# Mutating a minibinder against a bacterial lipocalin-like protein

An exposed β-strand poses a twofold chemical problem: its backbone needs hydrogen-bond partners, while its side chains need a complementary surface. On this target, a bacterial lipocalin-like domain-containing protein, the strand is rich in valine and isoleucine and has charged loops nearby. A 68-residue minibinder pairs its first strand with it and sets a helix alongside. All structures and binding effects described here are computed predictions, not measurements.

Target sequence: MTHKLFILFCLFTLACTTTPEERPAIEGTWSLDAFSWSGPDTVIVVEPAQPGIFIFDEAGYSIQWSPIREPRTPFGNLSQPTDEEIIAGFRSVIFNAGNVSYTDSTLNTTARIAKVPGFEGGQQFYEYSISDEDVLTLSMVDETYPNGDKPDWAGKWVTTYTLKRLE

Starting binder: GLRELAELVMKLLADQAALNVYVPEEKVDRLQELLRELVAEQGVDADVNIYIKDGTRWVKIRRKDAPN

Predicted structure:
């Protein structure tokens, strides 16, 4: 009788004492504040950056940002841009989204869709850290094209993003 | 060298509002001078100043038509 009561009570208390599932700190929505290029003894920093949004979750990732200094120039007619407006629009945004895997300090992506046609299936390799103030420092340390080749900058420059958590 | 870096900074400035450039301390003043020469030579409307960030001197180049 006492033994059965203890078993039932222990099962009930285990269910009642479960802690909330902890979410990996990298998961969430991040707002771009700055980015930089680093060489052996040089750092070139763009601060403030144009607004950008980086999203990381168990199901995938999405990165969207603008590398230019000004807000993007609107098309004169949003549904019927000129060729010049299309070219400027293409050059003014960087995006990719797809599959992601991460550890406590690394993050790797495989693009399902990207700004550059032909980059789908390409991989980007990041190292990251998150400060006590929820500032994400995310460094792209390597990239491979879908065919396994690397861009010319690989091994020469590291791009680093500085982001703040949105929620 | 340092002139090649300054020329790269000027190319990047075409697409940026401002750039903060770290170099070793002994190169800071010379980089500022080179950037000011290139700004004048290329007719770019920009300021080149030295700023202290976390105890370190940086060279900041900023387009005068940029926000903030």
């Amino acid at each position: 009788m006492t033994h059965k009561l203890f078993i039932l009570f222990c099962l009930f208390t285990l269910a009642c004492t479960t802690t909330p599932e902890e979410r990996p700190a990298i998961e969430g929505t991040w707002s771009l504040d700055a980015f930089s290029w680093s060489g052996p003894d040089t750092v070139i920093v763009v601060e403030p950056a144009q607004p950008g949004i980086f999203i990381f979750d168990e199901a995938g990732y999405s990165i969207q940002w603008s590398p230019i200094r000004e807000p993007r120039t609107p098309f004169g007619n949003l549904s019927q841009p000129t060729d010049e407006e299309i070219i400027a629009g293409f050059r003014s945004v960087i995006f990719n989204a797809g599959n992601v895997s991460y550890t406590d300090s690394t993050l790797n992506t495989t693009a399902r869709i990207a700004k550059v046609p032909g980059f789908e299936g390409g991989q980007q390799f990041y190292e990251y850290s998150i400060s006590d103030e929820d500032v994400l420092t995310l460094s792209m340390v390597d990239e491979t094209y879908p065919n396994g080749d690397k861009p010319d900058w690989a091994g020469k420059w590291v791009t680093t993003y500085t982001l703040k958590r949105l929620e | 060298g340092l002139r090649e870096l300054a020329e790269l900074v000027m190319k990047l400035l075409a697409d940026q509002a401002a750039l903060n450039v770290y170099v070793p301390e002994e190169k800071v003043d010379r980089l500022q001078e080179l950037l000011r020469e290139l700004v004048a030579e290329q007719g770019v409307d920009a300021d080149v100043n030295i700023y202290i960030k976390d105890g370190t001197r940086w060279v900041k180049i900023r387009r005068k038509d940029a926000p903030n």

Mutations always refer to the binder, and target residues are marked as such. Each design is built on and compared with the current lead, initially the starting binder.

## Design 1

The mutations are p.Asp15Tyr/p.Tyr22Phe. Asp15, in the first helix, grazes target Pro67, Ile68 and Arg69. Tyr22, in the first strand, rests on target Val43 and pairs backbones with it.

Predicted affinity is essentially unchanged, and the lead stays. Both replacements keep the old contacts, suggesting that the Tyr22 hydroxyl contributes little.

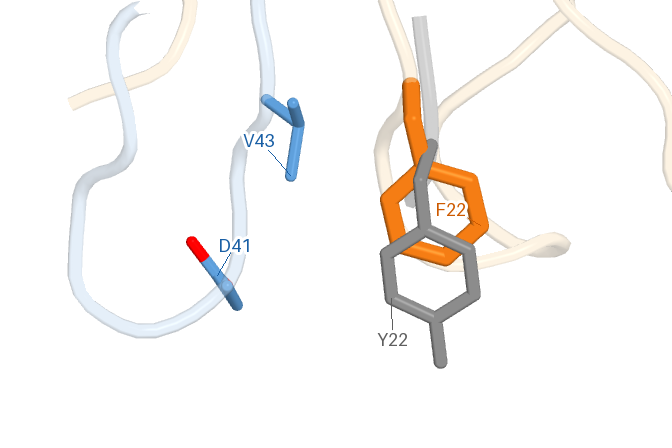
Close-up of p.Tyr22Phe with target Asp41 and Val43, showing the old side chain in gray, the new one in orange and target residues in blue. In every panel, a dashed line is a polar contact in that particular model; the text counts only contacts that most of the models share.

## Design 2

In p.Asp15Gly/p.Leu19Ser, the lightly contacting Asp15 changes along with Leu19, a first-strand residue lying against target Ile44.

Predicted affinity decreases sharply, and no reliable complex emerges. Serine may leave Ile44 without nonpolar cover, and glycine may loosen the helix, but their effects cannot be separated.

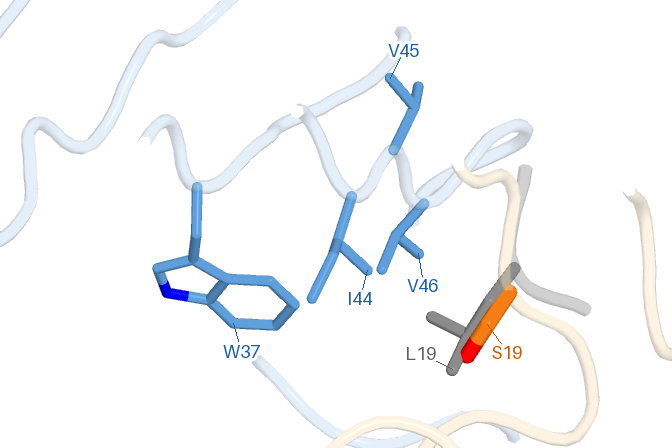
The p.Leu19Ser variant laid onto the earlier pose, with target Trp37, Ile44, Val45 and Val46.

## Design 3

Next, p.Ala17Pro/p.Pro67Ile alters two binder loops. Ala17 brushes target Arg69, and the binder's Pro67 brushes target Glu70.

The pair decreases predicted affinity and leaves the binding arrangement uncertain. Such faint original contacts do not explain the loss; moving prolines may disturb loop shape.

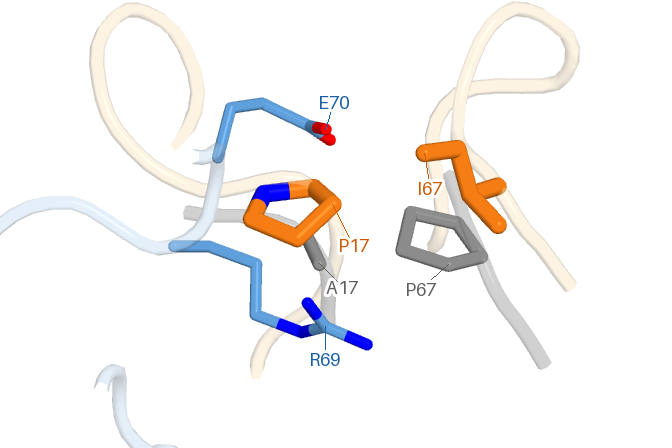
Close-up of p.Ala17Pro/p.Pro67Ile with target Arg69 and Glu70.

## Design 4

With p.Tyr22Trp, the aromatic ring resting on target Val43 becomes larger.

Predicted affinity increases, making this the current lead. Trp22 keeps the backbone pairing, spreads over target Asp41, Thr42 and Val43, and hydrogen-bonds to the Thr42 backbone. The indole probably helps by covering surface that tyrosine and phenylalanine do not reach.

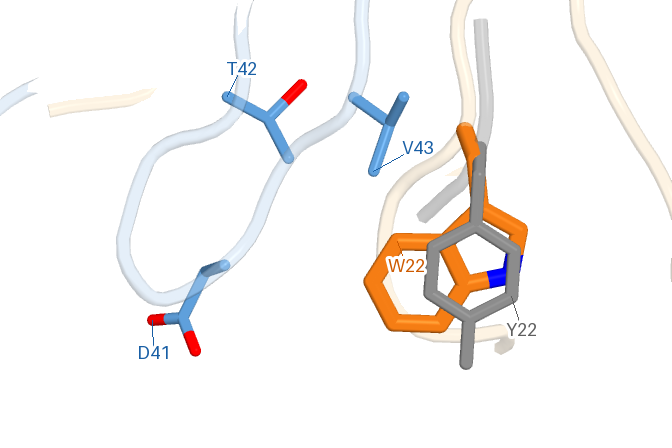
Close-up of p.Tyr22Trp with target Asp41, Thr42 and Val43.

## Design 5

The pair p.Leu12Asp/p.Val21Leu changes helical Leu12, which contacts target Trp37 and Ile44, and strand residue Val21, which also meets Ile44.

A large decrease in predicted affinity follows, with no dependable placement of the binder. Burying a carboxylate against nonpolar groups is usually costly, although the longer leucine could also crowd the site.

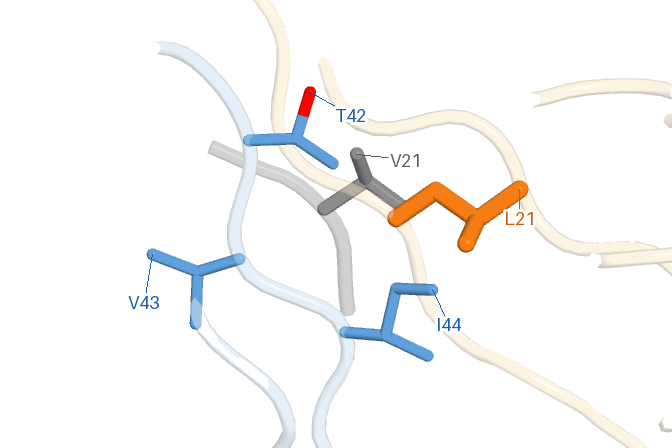
Close-up of p.Val21Leu with target Thr42, Val43 and Ile44.

## Design 6

The mutation p.Ala18Ile enlarges a first-strand residue that has no persistent contact with the target.

Predicted affinity holds about level, so Ala18 stays. Ile18 does reach target Arg69, but leaning on a flexible, charged side chain apparently adds little.

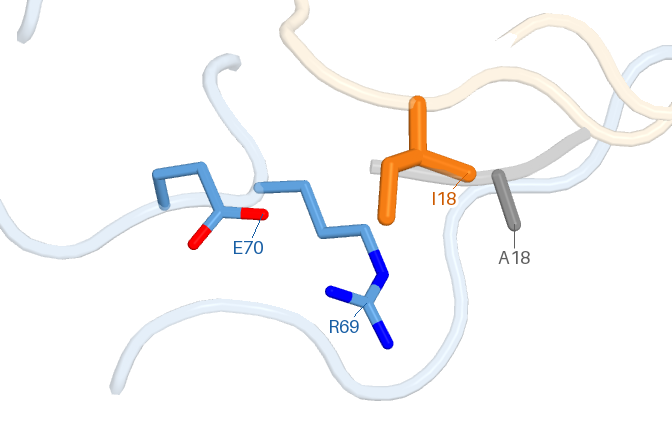
Close-up of p.Ala18Ile with target Arg69 and Glu70.

## Design 7

In the binder's third strand, p.Trp58Gln replaces the indole that lies against target Val45.

This single mutation decreases predicted affinity greatly, and the complex becomes poorly defined. Glutamine probably cannot supply the broad nonpolar face that covers Val45, and may also support the binder's own sheet less well.

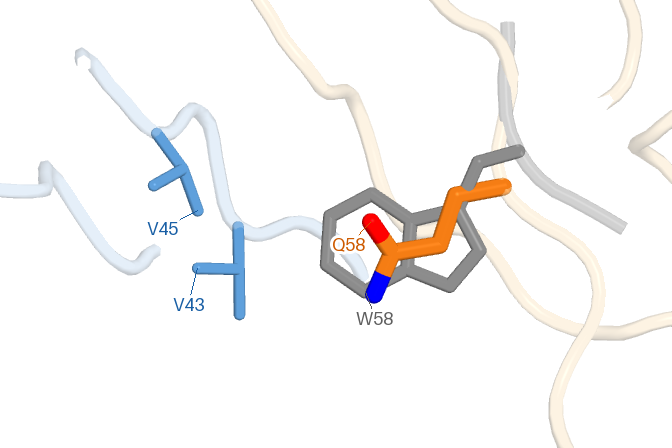
Close-up of p.Trp58Gln with target Val43 and Val45.

## Design 8

Here p.Val21Pro acts alone on a contact with target Ile44, between the backbone-pairing residues Asn20 and Trp22.

Predicted affinity decreases steeply, without a trustworthy docking arrangement. Proline lacks an amide hydrogen and restricts the backbone, so it probably distorts the pairing strand.

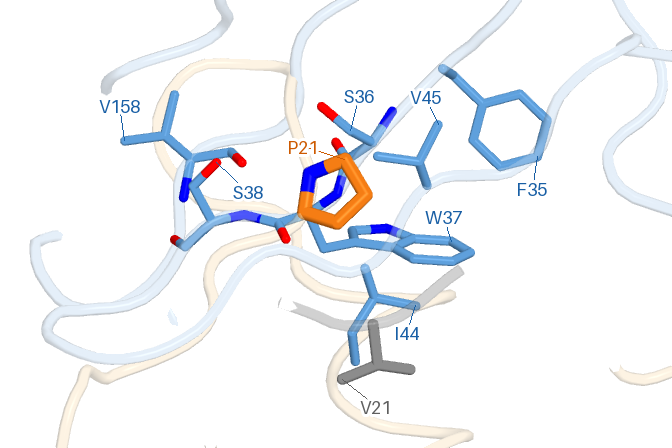
The p.Val21Pro variant laid onto the earlier pose, with nearby target residues including Trp37, Ile44 and Val45.

## Design 9

The combination p.Ala17Ser/p.Leu19Lys changes the light touch on target Arg69 and the packing against target Ile44.

The result is a much decreased predicted affinity and no settled binding mode. A lysine charge on a hydrophobic patch is the likelier cause, though Ser17 is not tested alone.

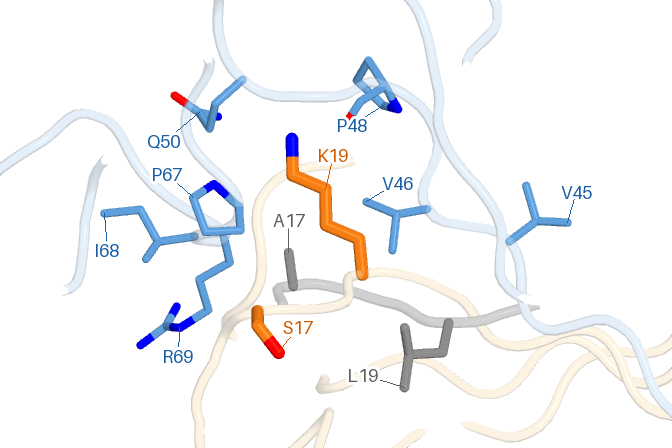
The p.Ala17Ser/p.Leu19Lys variant laid onto the earlier pose, with target residues including Val45, Val46 and Arg69.

## Design 10

In the current lead, Asp15 makes a backbone-to-backbone hydrogen bond with target Arg69, and Leu19 covers target Ile44. Both change in p.Asp15Asn/p.Leu19Ser.

Predicted affinity decreases heavily, and the binder cannot be placed with confidence. Asparagine could retain the backbone bond, so suspicion falls on Ser19, which design 2 shares.

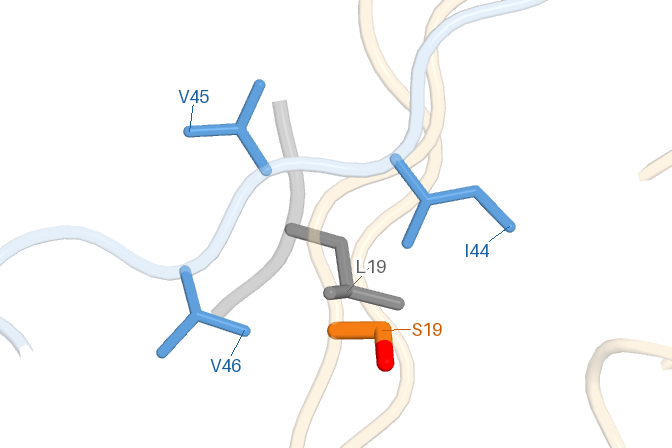
Close-up of p.Leu19Ser with target Ile44, Val45 and Val46.

## Design 11

Near the binder's C-terminus, p.Ala66Thr modifies a loop residue that only skims target Glu70.

There is no appreciable change in predicted affinity, and the lead is kept. Thr66 skims Glu70 in the same way, consistent with a peripheral position.

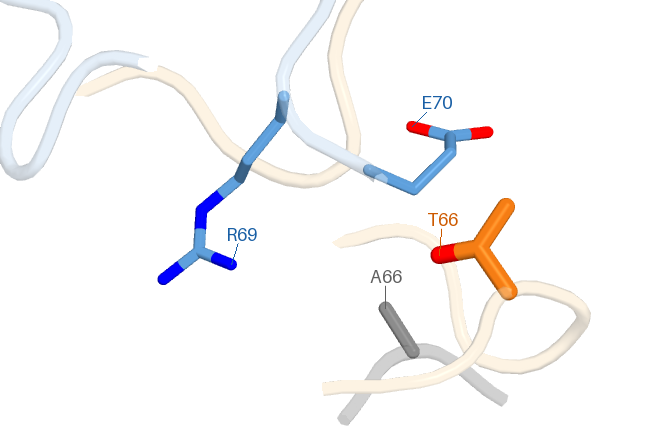
Close-up of p.Ala66Thr with target Arg69 and Glu70.

## Design 12

The mutations p.Val9Ala/p.Asn20Thr affect helical Val9, just within reach of target Ile44, and Asn20, whose backbone pairs with target Val45.

Together they cause a large decrease in predicted affinity, leaving no credible complex. Threonine could in principle keep the pairing, so the contacts give no clear explanation. Altered strand geometry or lost packing at position 9 may contribute.

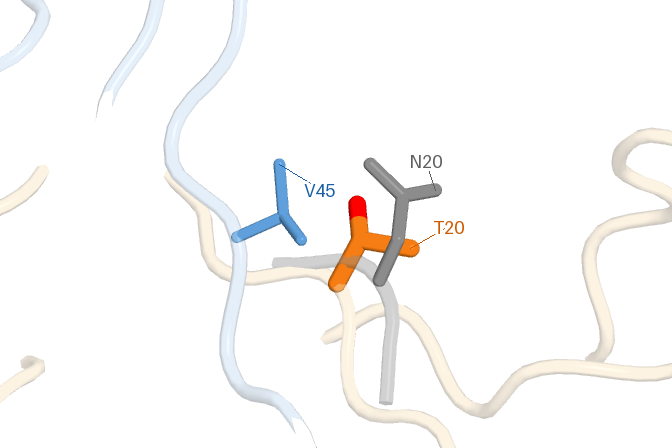
Close-up of p.Asn20Thr with target Val45.

## Design 13

Both mutations in p.Leu5Met/p.Leu19Phe preserve hydrophobicity. Leu5, in the first helix, sits against target Thr42, and Leu19 against target Ile44.

Predicted affinity decreases markedly, and the binder's position is unresolved. A rigid ring may fit poorly in leucine's space, but Met5 could share responsibility.

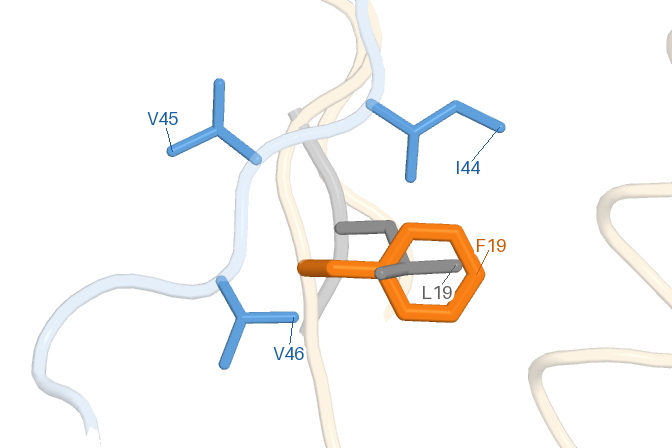
Close-up of p.Leu19Phe with target Ile44, Val45 and Val46.

## Design 14

In p.Ala17Asn/p.Ala66Arg, two loop alanines become polar. Ala17 has marginal contact with target Arg69, and Ala66 with target Glu70.

The pair increases predicted affinity and becomes the current lead. Asn17 hydrogen-bonds to Arg69, whereas Arg66 only grazes it. The new bond is a plausible source of the gain, although neither mutation is isolated.

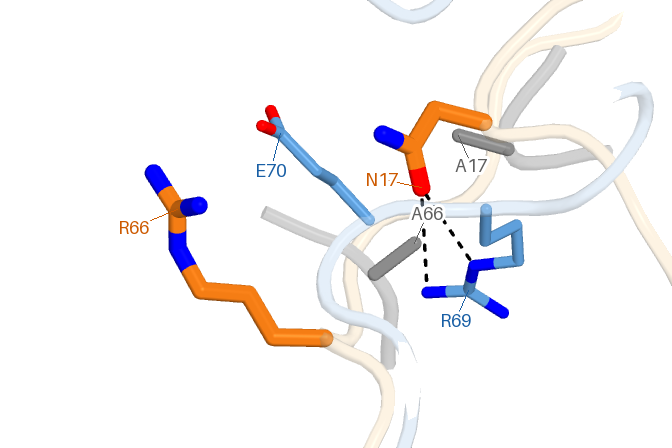
Close-up of p.Ala17Asn/p.Ala66Arg with target Arg69 and Glu70.

## Design 15

Now p.Asn17Asp/p.Asn68Ser changes the hydrogen-bond partner of target Arg69 and the binder's last residue, which makes no lasting target contact.

Predicted affinity decreases, so both asparagines stay. Asp17 rests against Arg69 without the hydrogen bond and comes close to target Glu70, while Ser68 remains unengaged. Repulsion between carboxylates probably contributes, and the return of Trp22's bond to the target Thr42 backbone does not compensate.

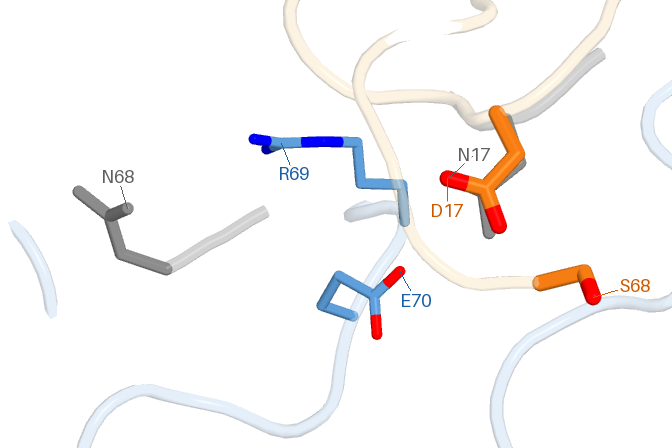
Close-up of p.Asn17Asp/p.Asn68Ser with target Arg69 and Glu70.

## Design 16

The pair p.Leu19Ala/p.Asn68Phe shortens the side chain on target Ile44 and enlarges the free terminal residue.

Predicted affinity shows a steep decrease, and no convincing complex forms. Alanine probably leaves a gap over Ile44, though an effect of Phe68 cannot be excluded.

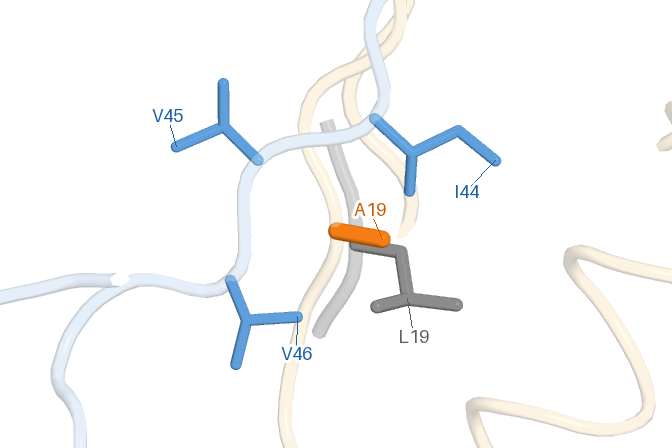
Close-up of p.Leu19Ala with target Ile44, Val45 and Val46.

## Design 17

With p.Val9Ile/p.Arg66Ala, the helical residue at the fringe of target Ile44 grows, and the arginine grazing target Arg69 reverts to alanine.

Predicted affinity increases, and both mutations enter the current lead. Ile9 still only brushes Ile44, and Ala66 has no stable target contact, so the contacts do not explain the gain. Better helix packing or removal of a positive charge near Arg69 are both possible.

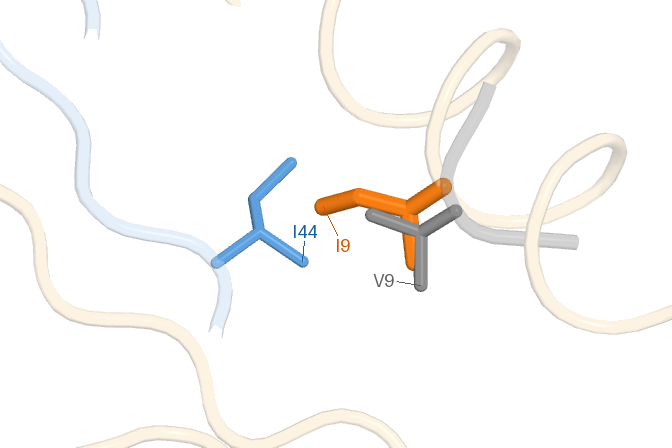
Close-up of p.Val9Ile with target Ile44.

## Design 18

On its own, p.Leu19Ile moves the branch point of the side chain covering target Ile44.

Predicted affinity decreases sharply. Ile19 makes only glancing contact with target Ile44 and Val45. Binder Leu8 loses target Trp157 and Val21 loses Ile44, although Trp58 gains target Val43. Shape appears to matter here, since even an isomer rearranges the interface.

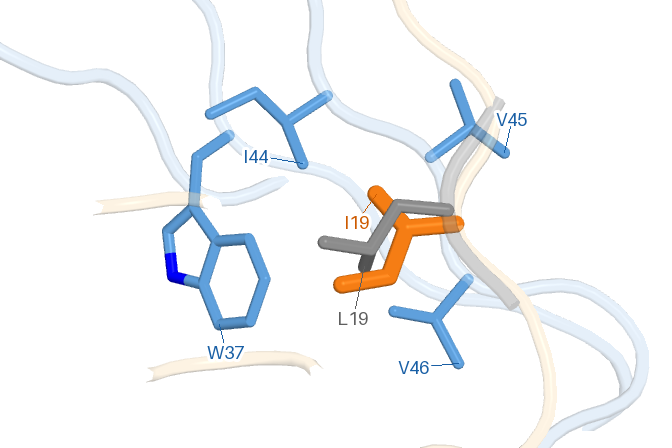
Close-up of p.Leu19Ile with target Trp37, Ile44, Val45 and Val46.

## Design 19

The mutation p.Leu19Tyr sets a phenol where leucine meets target Ile44.

The decrease in predicted affinity is large. Tyr19 contacts target Trp37, Ile44 and Val46, but Asp15 and Asn17 lose their hydrogen bonds to target Arg69. Gln16 shifts from target Val46 to Ile68, and Asn17 meets target Glu70. The ring seems to gain its packing by displacing the neighboring binder loop.

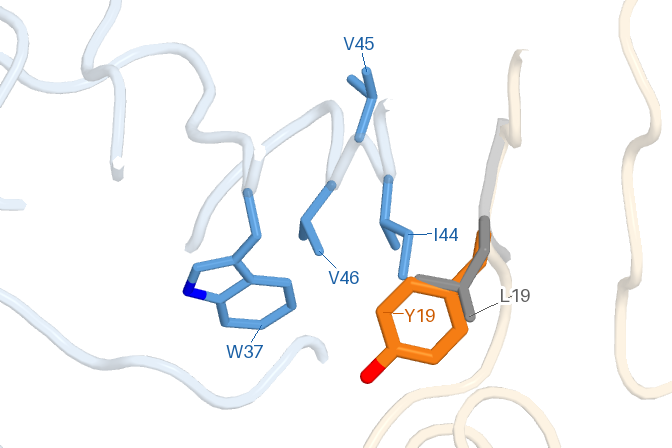
Close-up of p.Leu19Tyr with target Trp37, Ile44, Val45 and Val46.

## The final binder and what the target wants

Design 17 is the best overall, carrying p.Val9Ile/p.Ala17Asn/p.Tyr22Trp. Its interface is confidently modelled, and its predicted affinity is far above that of the starting binder.

Final binder: GLRELAELIMKLLADQNALNVWVPEEKVDRLQELLRELVAEQGVDADVNIYIKDGTRWVKIRRKDAPN

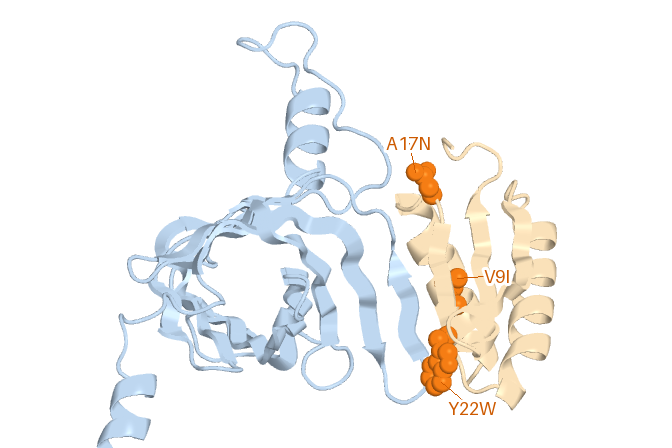
The whole final complex, with the target in pale blue, the binder in pale orange and side chains that differ from the start as orange spheres.

The predictions favor an intact binder strand, with Asn20 and Trp22 pairing backbones with target Val45 and Val43. Target Ile44 wants closely fitted aliphatic cover from Leu12, Leu19 and Val21, with Ile9 at the fringe. Leucine is the preferred shape at 19, where every design with a replacement fares far worse. Tryptophan is favored at 22, across target Asp41 to Val43, and at 58, over target Val45. Binder Leu5 and Leu8 extend the packing to target Thr42 and Trp157.

At the polar rim, the predictions favor neutral Asn17 hydrogen-bonding to target Arg69, supported by the Asp15 backbone. Binder Lys27 and Asp65 form salt bridges with target Asp41 and Arg69, respectively, though neither is tested by mutation.

The changes to avoid are proline in the pairing strand, polar or charged groups on the hydrophobic patch, any reshaping of Leu19, and probably an acid at 17 near target Glu70. Modest extra bulk at 18 or 66 brings no predicted benefit.